# Mutating an antibody Fv against a DUF2835 domain-containing protein

The target is a DUF2835 domain-containing protein from Gammaproteobacteria: MRDYILDLFITPEELLRYYSGEVVTVVARSRSGVTVRFAARHLRKHVTSSGIRGTFRLTTDDQNRFIALDSL

The starting Fv, numbered sequentially along each chain: VH: EVQLVESGGGLVRPGRSLRLSCTVSGFTFSDYEMSWVRQAPGKGLEWISFIRSKANGGTKEYAASVKGRFTISRDDSKNIAYLQMNSLKTEDTAVYYCTRGLFIEVDDYDHTAMDVWGQGTTVTVSS VL: DIQMTQSPSSLSASVGDRVTITCRTSQDISIFLAWYQQKPGKAPKLLIFDAHILQTGVPSRFSGSGSGTVFTLTISSLQPEDFAAYYCQQYKSSPYTFGQGTRLEIK

Predicted complex (target, then binder):
């Protein structure tokens, strides 16, 4: 199991690019300084009327397969 | 501090072999894709090869100009990436850079730029 | 293979000028394009990735735009340290390919 702590700040306008299919991945820098890329579909359950704002824990297995994205 | 240091360059005759090493420090090497990029004297950049992290399957890709002659590899226990260059030709003369892939990629392993570059090591292939 | 064509191949400009370099690709690469700066005798340095995202530590006078097959790098107010060669690179699919480079010189 691998964890990445991400501070995400995605506006509603930026989210429209994900919905349109123009951008299908999210790029975020973790608090440890690692840059991660993951599928934008994993943001869906965290969307609010103000976009996405907050601290999240991205969890992967040891083969970098997605397990969870949890709001902290 | 993140560092990549290439070594093993030199002057060799055509048809001979040479192995380049890239020694890394300052990051968890086993997590990252690594690439080799070369630049012939007075010319632009040419991507040669990458090797994915073990987590991403450890797979390798090559430019057509070197496929079948060059082999990329890595030893995660030693923090070293290698480029074995066989059947060298004069057109292989270049500075060879070791590079680190920018992203830790989740699920999809195909799309990375190169955020850290070594200083380069010079290979000259001449009769 | 995806061919990358930069324009212009070279240009002269003065400190304070706004400079635009264009990269055209032979196939749709979505946003998977990076820009690198290379000074003589030095390794390339990543400036921009995913067409528009500025790498950490790169001055904000650098910006990138585009998607698909046409991309631009813009320097909004040229500084003395910006005279260098510039390369675009696609990473949509292997083999990853670079443009031929653009040499930016002081006028």
């Amino acid at each position: 199991m691998r964890d990445y702590i991400l501070d995400l700040f995605i506006t509603p306008e930026e989210l429209l690019r994900y919905y349109s299919g123009e951008v299908v991945t999210v790029v975020a820098r973790s608090r440890s300084g690692v840059t991660v890329r993951f599928a934008a579909r994993h943001l869906r359950k965290h969307v609010t009327s103000s976009g996405i704002r907050g601290t999240f824990r991205l969890t992967t297995d040891d083969q970098n397969r997605f397990i969870a994205l949890d709001s902290l | 501090e993140v560092q990549l240091v290439e070594s093993g360059g030199g002057l060799v005759r055509p048809g001979r072999s040479l192995r380049l090493s890239c020694t890394v420090s300052g990051f968890t090497f086993s997590d990252y894709e690594m690439s080799w990029v070369r630049q012939a004297p007075g010319k632009g950049l040419e991507w040669i090869s990458f090797i994915r992290s073990k987590a991403n399957g450890g797979t390798k890709e090559y430019a057509a100009s070197v496929k079948g002659r060059f082999t990329i590899s890595r030893d995660d226990s030693k923090n070293i990436a290698y480029l074995q260059m066989n059947s060298l030709k004069t057109e292989d003369t270049a500075v060879y850079y070791c590079t680190r892939g920018l992203f830790i990629e989740v699920d999809d392993y195909d799309h990375t730029a190169m955020d850290v570059w070594g200083q380069g090591t010079t290979v000259t292939v001449s009769s | 293979d995806i061919q990358m064509t930069q324009s212009p191949s070279s240009l002269s400009a003065s400190v304070g000028d706004r400079v635009t370099i264009t990269c055209r690709t032979s196939q749709d690469i979505s946003i998977f394009l990076a820009w690198y700066q290379q000074k003589p005798g030095k390794a390339p340095k990543l400036l921009i990735f995913d067409a528009h995202i500025l790498q950490t530590g790169v001055p904000s006078r650098f910006s990138g735009s585009g998607s698909g097959t046409v991309f631009t790098l813009t320097i909004s107010s040229l500084q003395p340290e910006d005279f260098a060669a510039y390369y675009c690179q696609q990473y949509k699919s292997s083999p990853y390919t670079f443009g031929q480079g653009t040499r930016l010189e002081i006028k």

All structures here, and the effect of every mutation, are computed predictions rather than measurements.

Design 1. Combining VH Y32S, V106Y and D107S with VL D50Q is predicted to diminish binding sharply. In the parent sequence, CDR-H3 Val106 pairs its backbone with target Arg37 and nestles among target Arg37, Phe38, Thr60 and Phe66. VH Asp107 hydrogen-bonds to the target backbone at Asn64 and Phe66, and VL Asp50 forms a salt bridge with target Arg37. The variant cannot be placed reliably, so crowding by tyrosine and loss of the charge pair are only possible causes.

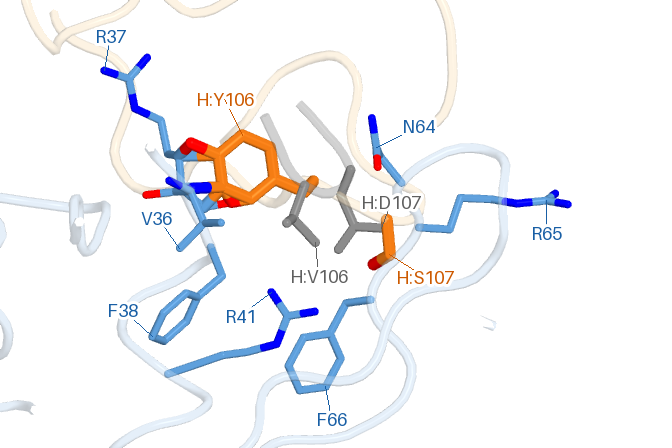
VH V106Y and D107S near target Arg37, Phe38 and Phe66, with old side chains gray, new ones orange and target residues blue. Each close-up shows one of several predicted models, with close polar atoms joined by dashes; the discussion ignores those that don't recur across predictions.

Design 2. VH F103Y, V106N, D107A and Y109T, all in CDR-H3, are predicted to diminish binding greatly. VH Phe103 normally lies against target Val27, Thr35 and Arg37, while VH Tyr109 has no consistent partner. No dependable complex emerges, but a polar asparagine seems poorly suited to the largely nonpolar site that VH Val106 occupies.

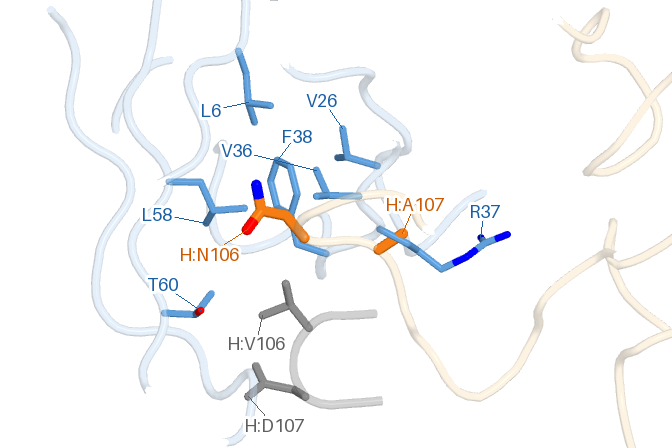
VH V106N and D107A, overlaid on the parent's pose, near target Arg37, Phe38 and Thr60.

Design 3. With VH A55P, F103R and V106L plus VL S30G, predicted binding falls steeply. In the parent, CDR-H2 Ala55 rests on target Gln63, and VL Ser30 grazes target Glu22. The new contacts are uncertain. Arginine at VH 103 would bring positive charge close to target Arg37, and leucine may fit the valine's site poorly.

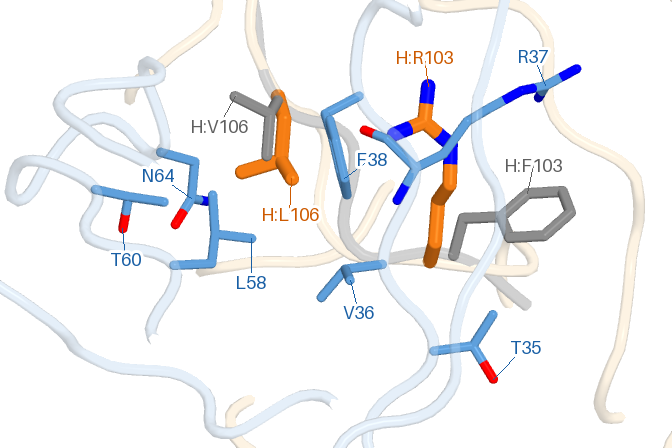
VH V106L and F103R near target Thr35, Arg37, Phe38 and Thr60.

Design 4. VH S53N and F103R, with VL F32D and D50T, are predicted to diminish binding severely. The mutations replace side chains that surround target Arg37: the rings of VH Phe103 and VL Phe32, and the carboxylate of VL Asp50. Dismantling that environment is a plausible cause, though there is no trustworthy structure to confirm it.

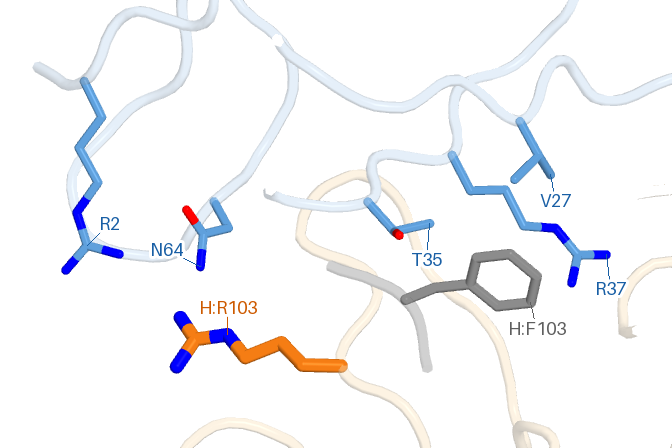
VH F103R near target Val27, Thr35 and Arg37.

Design 5. Introducing VH D31T, F103V and D107P is predicted to diminish binding by a wide margin. Threonine cannot reproduce the salt bridge from CDR-H1 Asp31 to target Arg2. Proline at VH 107 removes an amide hydrogen and constrains the loop where it meets the target backbone. Either could matter, but the binding mode is unresolved.

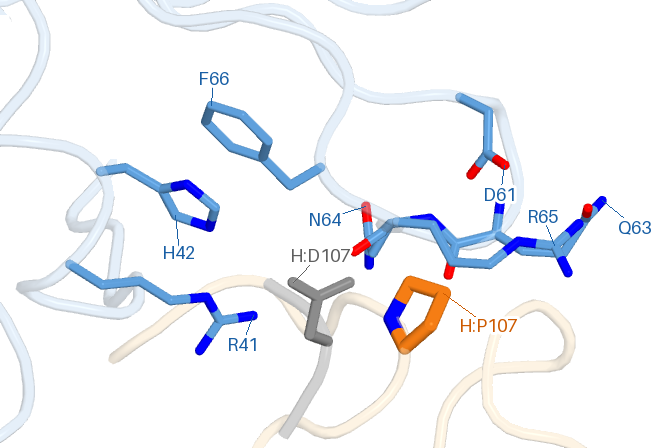
VH D107P, overlaid on the parent's pose, near target Asn64, Arg65 and Phe66.

Design 6. VH E105N alone is predicted to boost binding, and the design becomes the parent sequence. Glutamate and asparagine at this CDR-H3 position both make only glancing contact with target Arg37 and Asn64, so the contacts do not explain the gain. A shorter, neutral side chain may relieve repulsion within a very acidic loop.

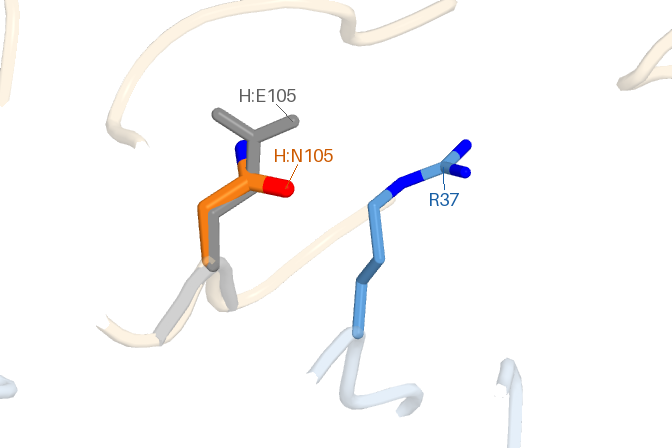
VH E105N beside target Arg37.

Design 7. VH D31E, I104L and V106W together are predicted to diminish binding drastically. In the parent, CDR-H3 Ile104 leans on target Val34 and pairs its backbone with target Thr35 and Arg37. Isoleucine and valine are beta-branched and favor such extended geometry, which their replacements may support less well; tryptophan is also much larger. With no settled structure, this remains an inference.

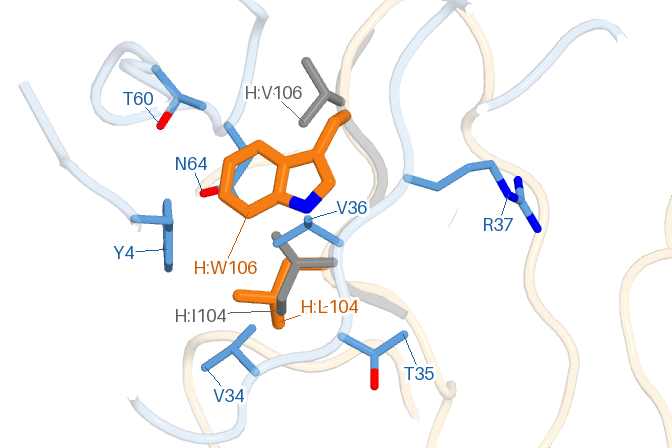
VH V106W and I104L near target Val34, Thr35, Arg37 and Thr60.

Design 8. VL F32Y, in CDR-L1, leaves predicted binding about the same and is not kept. Tyrosine lies against target Arg37 just as phenylalanine does, and elsewhere VH Leu102 gains contact with target Thr35. The ring appears to do the work, with the hydroxyl simply tolerated.

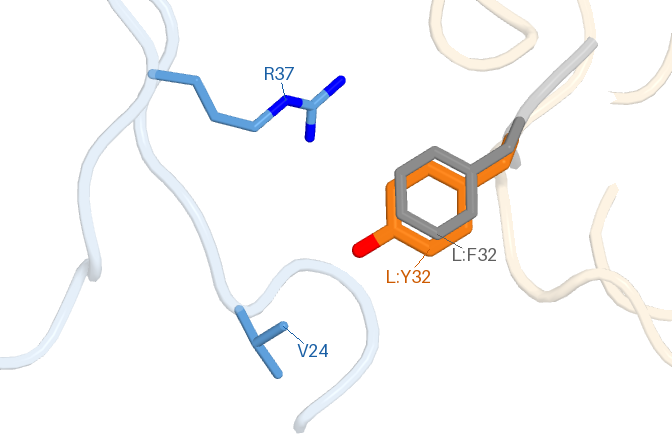
VL F32Y near target Val24 and Arg37.

Design 9. VH Y109P makes no appreciable difference to predicted binding, so the parent sequence stands. In the current parent, this tyrosine hydrogen-bonds to the backbone of target Gln63, whereas proline finds no lasting partner. Either that bond is worth little, or a stiffer loop compensates for it.

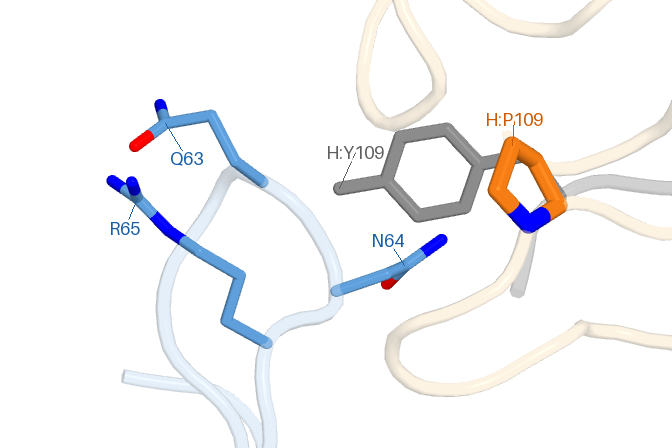
VH Y109P near target Gln63, Asn64 and Arg65.

Design 10. The single mutation VL F32H is predicted to diminish binding. Histidine only brushes target Arg37, and the salt bridge from VL Asp50 to that arginine disappears. VH Asn105 gains a hydrogen bond to it, apparently without making up the loss. Since tyrosine is tolerated here, a six-membered aromatic ring may help hold the arginine in position for the salt bridge.

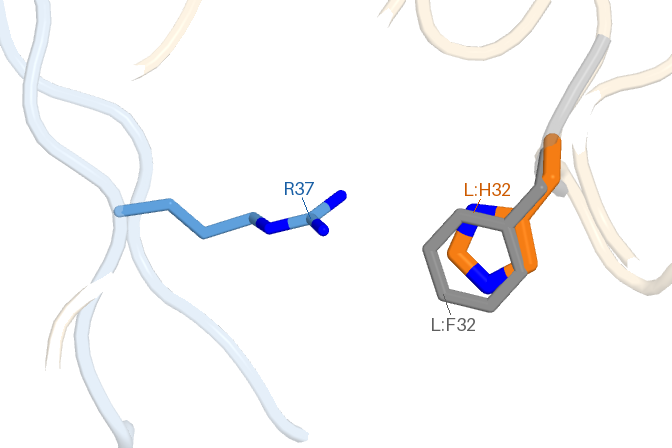
VL F32H beside target Arg37.

Design 11. VH A55L and I104F, with VL F32I and the framework mutation F49L, are predicted to diminish binding heavily. The variant's placement is unreliable. It removes the VL ring against target Arg37, and another that just reaches target Val27, while adding bulk at VH 104, where the backbones approach closely. Their separate effects cannot be untangled.

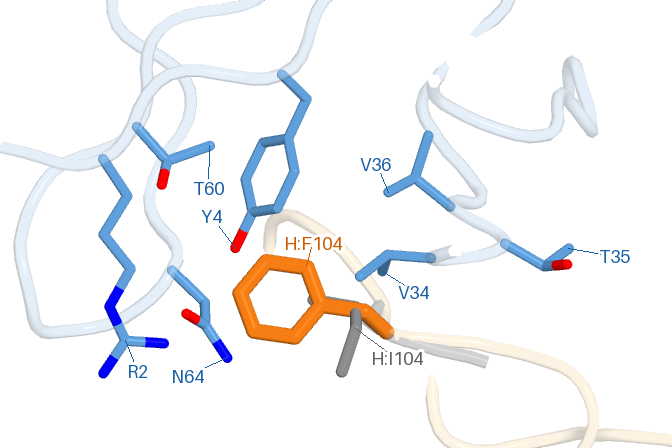
VH I104F near target Tyr4, Val34, Thr35 and Val36.

Design 12. VH N56H, F103A and Y109P with VL F32Y are predicted to boost binding, and all four enter the parent sequence. VH Ala103 sits against target Thr35 and Val36, giving up the ring's contacts with target Val27 and Arg37. The hydrogen bonds from VH 56 to target Asn64 and from VH 109 to target Gln63 are lost, and VL Tyr32 only skims target Arg37. In exchange, VH Asp31 hydrogen-bonds to target Asn64, VH Ile104 settles against the same residue, and VH Asp110 meets target Arg37. Y109P and F32Y are each neutral alone, which points to the other mutations or the combination. Alanine may let CDR-H3 seat differently, but no design isolates it.

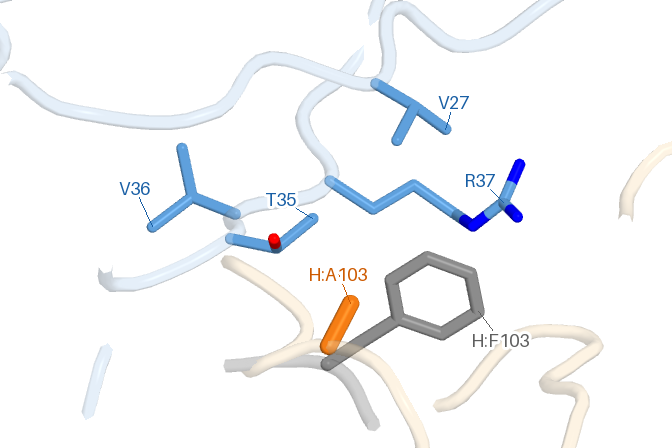
VH F103A near target Val27, Thr35, Val36 and Arg37.

Design 13. For VH A103Q, N105Y and V106L, the prediction is greatly diminished binding. VH Gln103 extends to target Arg37, and VH Tyr105 remains peripheral. VH Leu106 keeps the backbone bond but trades packing against target Arg37 and Phe66 for Leu58 and Asn64, while VH Ile104 shifts from target Asn64 to Tyr4 and Val36. The larger side chains seem to disturb the loop's fit even as they create contacts.

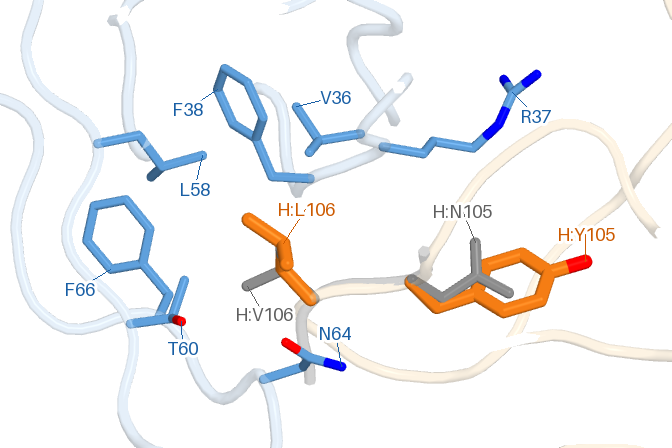
VH V106L and N105Y near target Arg37, Phe38, Leu58 and Phe66.

Design 14. VH L102N, N105E and D107N are predicted to diminish binding. VH Asn107 preserves the aspartate's hydrogen bonds, but VH Asn102 has only a light touch on target Thr35, where leucine sits snugly. VH Ala103 also loses target Val36, and VL Thr56 loses target Arg29. Restoring glutamate at VH 105 reverses design 6, making it a reasonable suspect.

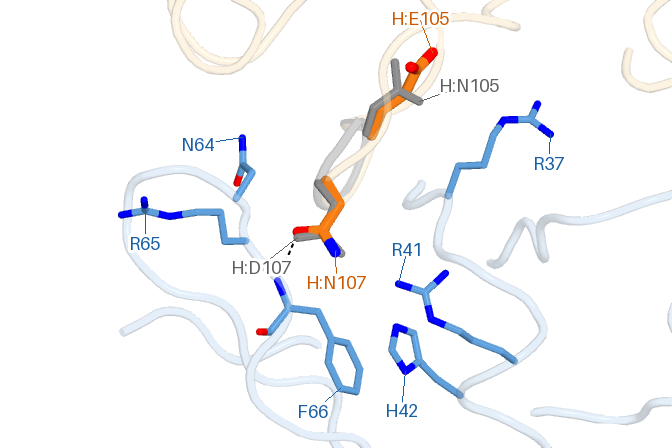
VH D107N and N105E near target Arg37, Asn64 and Phe66.

Design 15. Pairing VH D31Y with VL S30H, F49Y and D50E is predicted to diminish binding strongly. VH Tyr31 contacts and hydrogen-bonds to target Arg2 but cannot pair with its charge, and VL Glu50, though acidic, no longer bridges to target Arg37. CDR-H3 also rearranges: Asp107 loses its bonds to the target backbone, and Val106 gains one to target Phe66. Contacts at VL 30 and 49 are unchanged, so the lost salt bridges and shifted loop are the likelier causes.

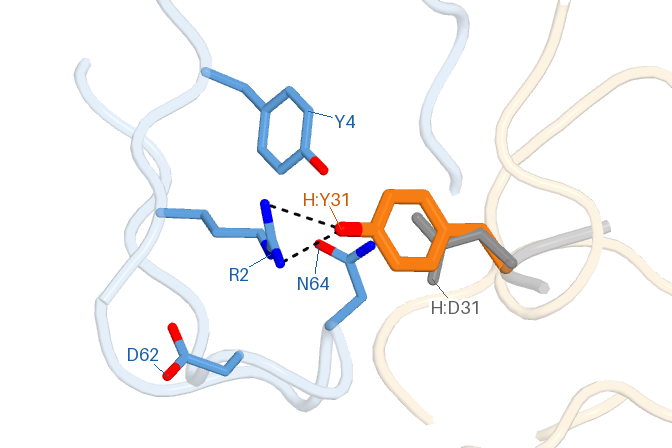
VH D31Y near target Arg2, Tyr4 and Asn64.

Design 16. VH A55D and A103R with VL I31F bring a large drop in predicted binding. In the parent, VH Ala55 lies at the fringe near target Gln63 and Asn64, and VL Ile31 rests against target Val23. No reliable arrangement is found for the variant. As in designs 3 and 4, arginine at VH 103 may be repelled by target Arg37, although it is never tested alone.

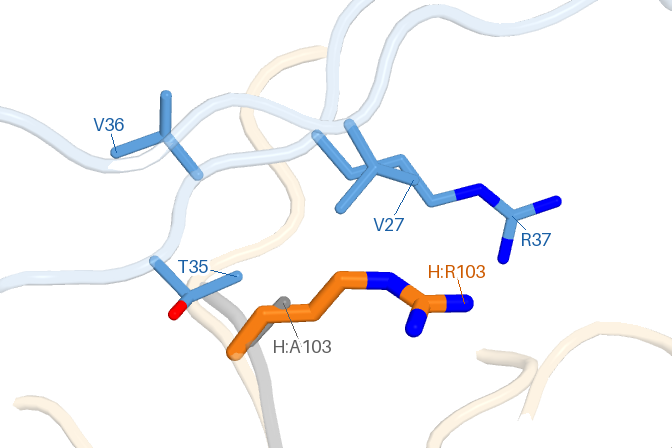
VH A103R near target Thr35, Val36 and Arg37.

Design 17. VH L102N, D108E and D110Y are predicted to boost binding and are carried forward. VH Tyr110 keeps the aspartate's contact with target Arg37 and also reaches target Thr25. VH 108 has no steady partner before or after, VH Asn102 loosens its hold on target Thr35, and VH Ala103 loses target Val36. The added aromatic surface is the most visible explanation, though the mutations are not separated.

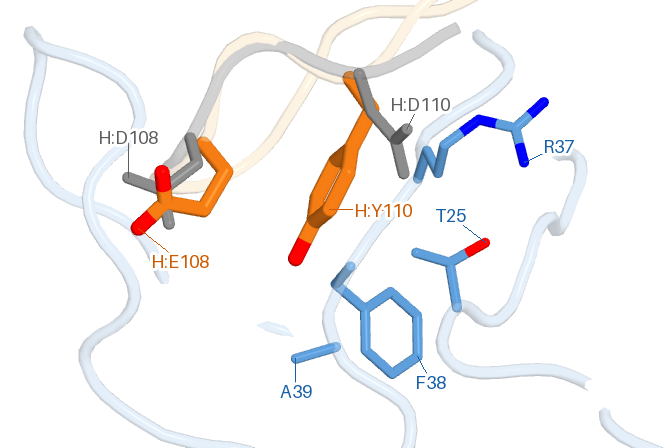
VH D110Y and D108E near target Thr25, Arg37 and Ala39.

Design 17 is the best overall, with far stronger predicted binding than the starting Fv. It carries VH N56H, L102N, F103A, E105N, D108E, Y109P and D110Y, plus VL F32Y, and its interface is modelled with confidence.

Final sequence: VH: EVQLVESGGGLVRPGRSLRLSCTVSGFTFSDYEMSWVRQAPGKGLEWISFIRSKAHGGTKEYAASVKGRFTISRDDSKNIAYLQMNSLKTEDTAVYYCTRGNAINVDEPYHTAMDVWGQGTTVTVSS VL: DIQMTQSPSSLSASVGDRVTITCRTSQDISIYLAWYQQKPGKAPKLLIFDAHILQTGVPSRFSGSGSGTVFTLTISSLQPEDFAAYYCQQYKSSPYTFGQGTRLEIK

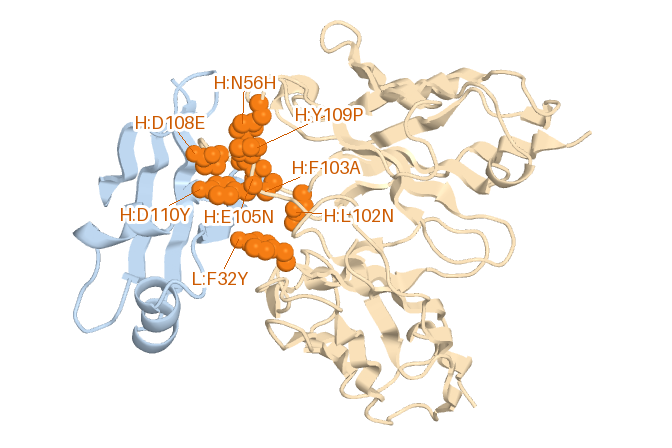
The final complex, with the target pale blue, the Fv pale orange and side chains that differ from the start as orange spheres.

The predictions favor a binder that lays CDR-H3 along the target strand containing Thr35 and Arg37. VH Ile104 and Val106 supply that backbone pairing with beta-branched, nonpolar side chains, and VH Asp107 ties the loop to target Asn64 and Phe66. Every design that alters one of these loses predicted binding, though always alongside other mutations.

Target Arg37 appears best served by an aspartate at VL 50, phenylalanine or tyrosine at VL 32, and probably tyrosine at VH 110. Target Arg2 has its own acidic partner in VH Asp31. At VH 105, asparagine is preferred to glutamate, and alanine works at VH 103 in the combination tested.

The predictions argue against histidine at VL 32 and, less directly, against larger or polar residues at VH 106, arginine at VH 103, and replacing either salt-bridging aspartate, even with glutamate. Extra contact surface seems useful only when the backbone pairing, the valine's fit and the salt bridges stay intact.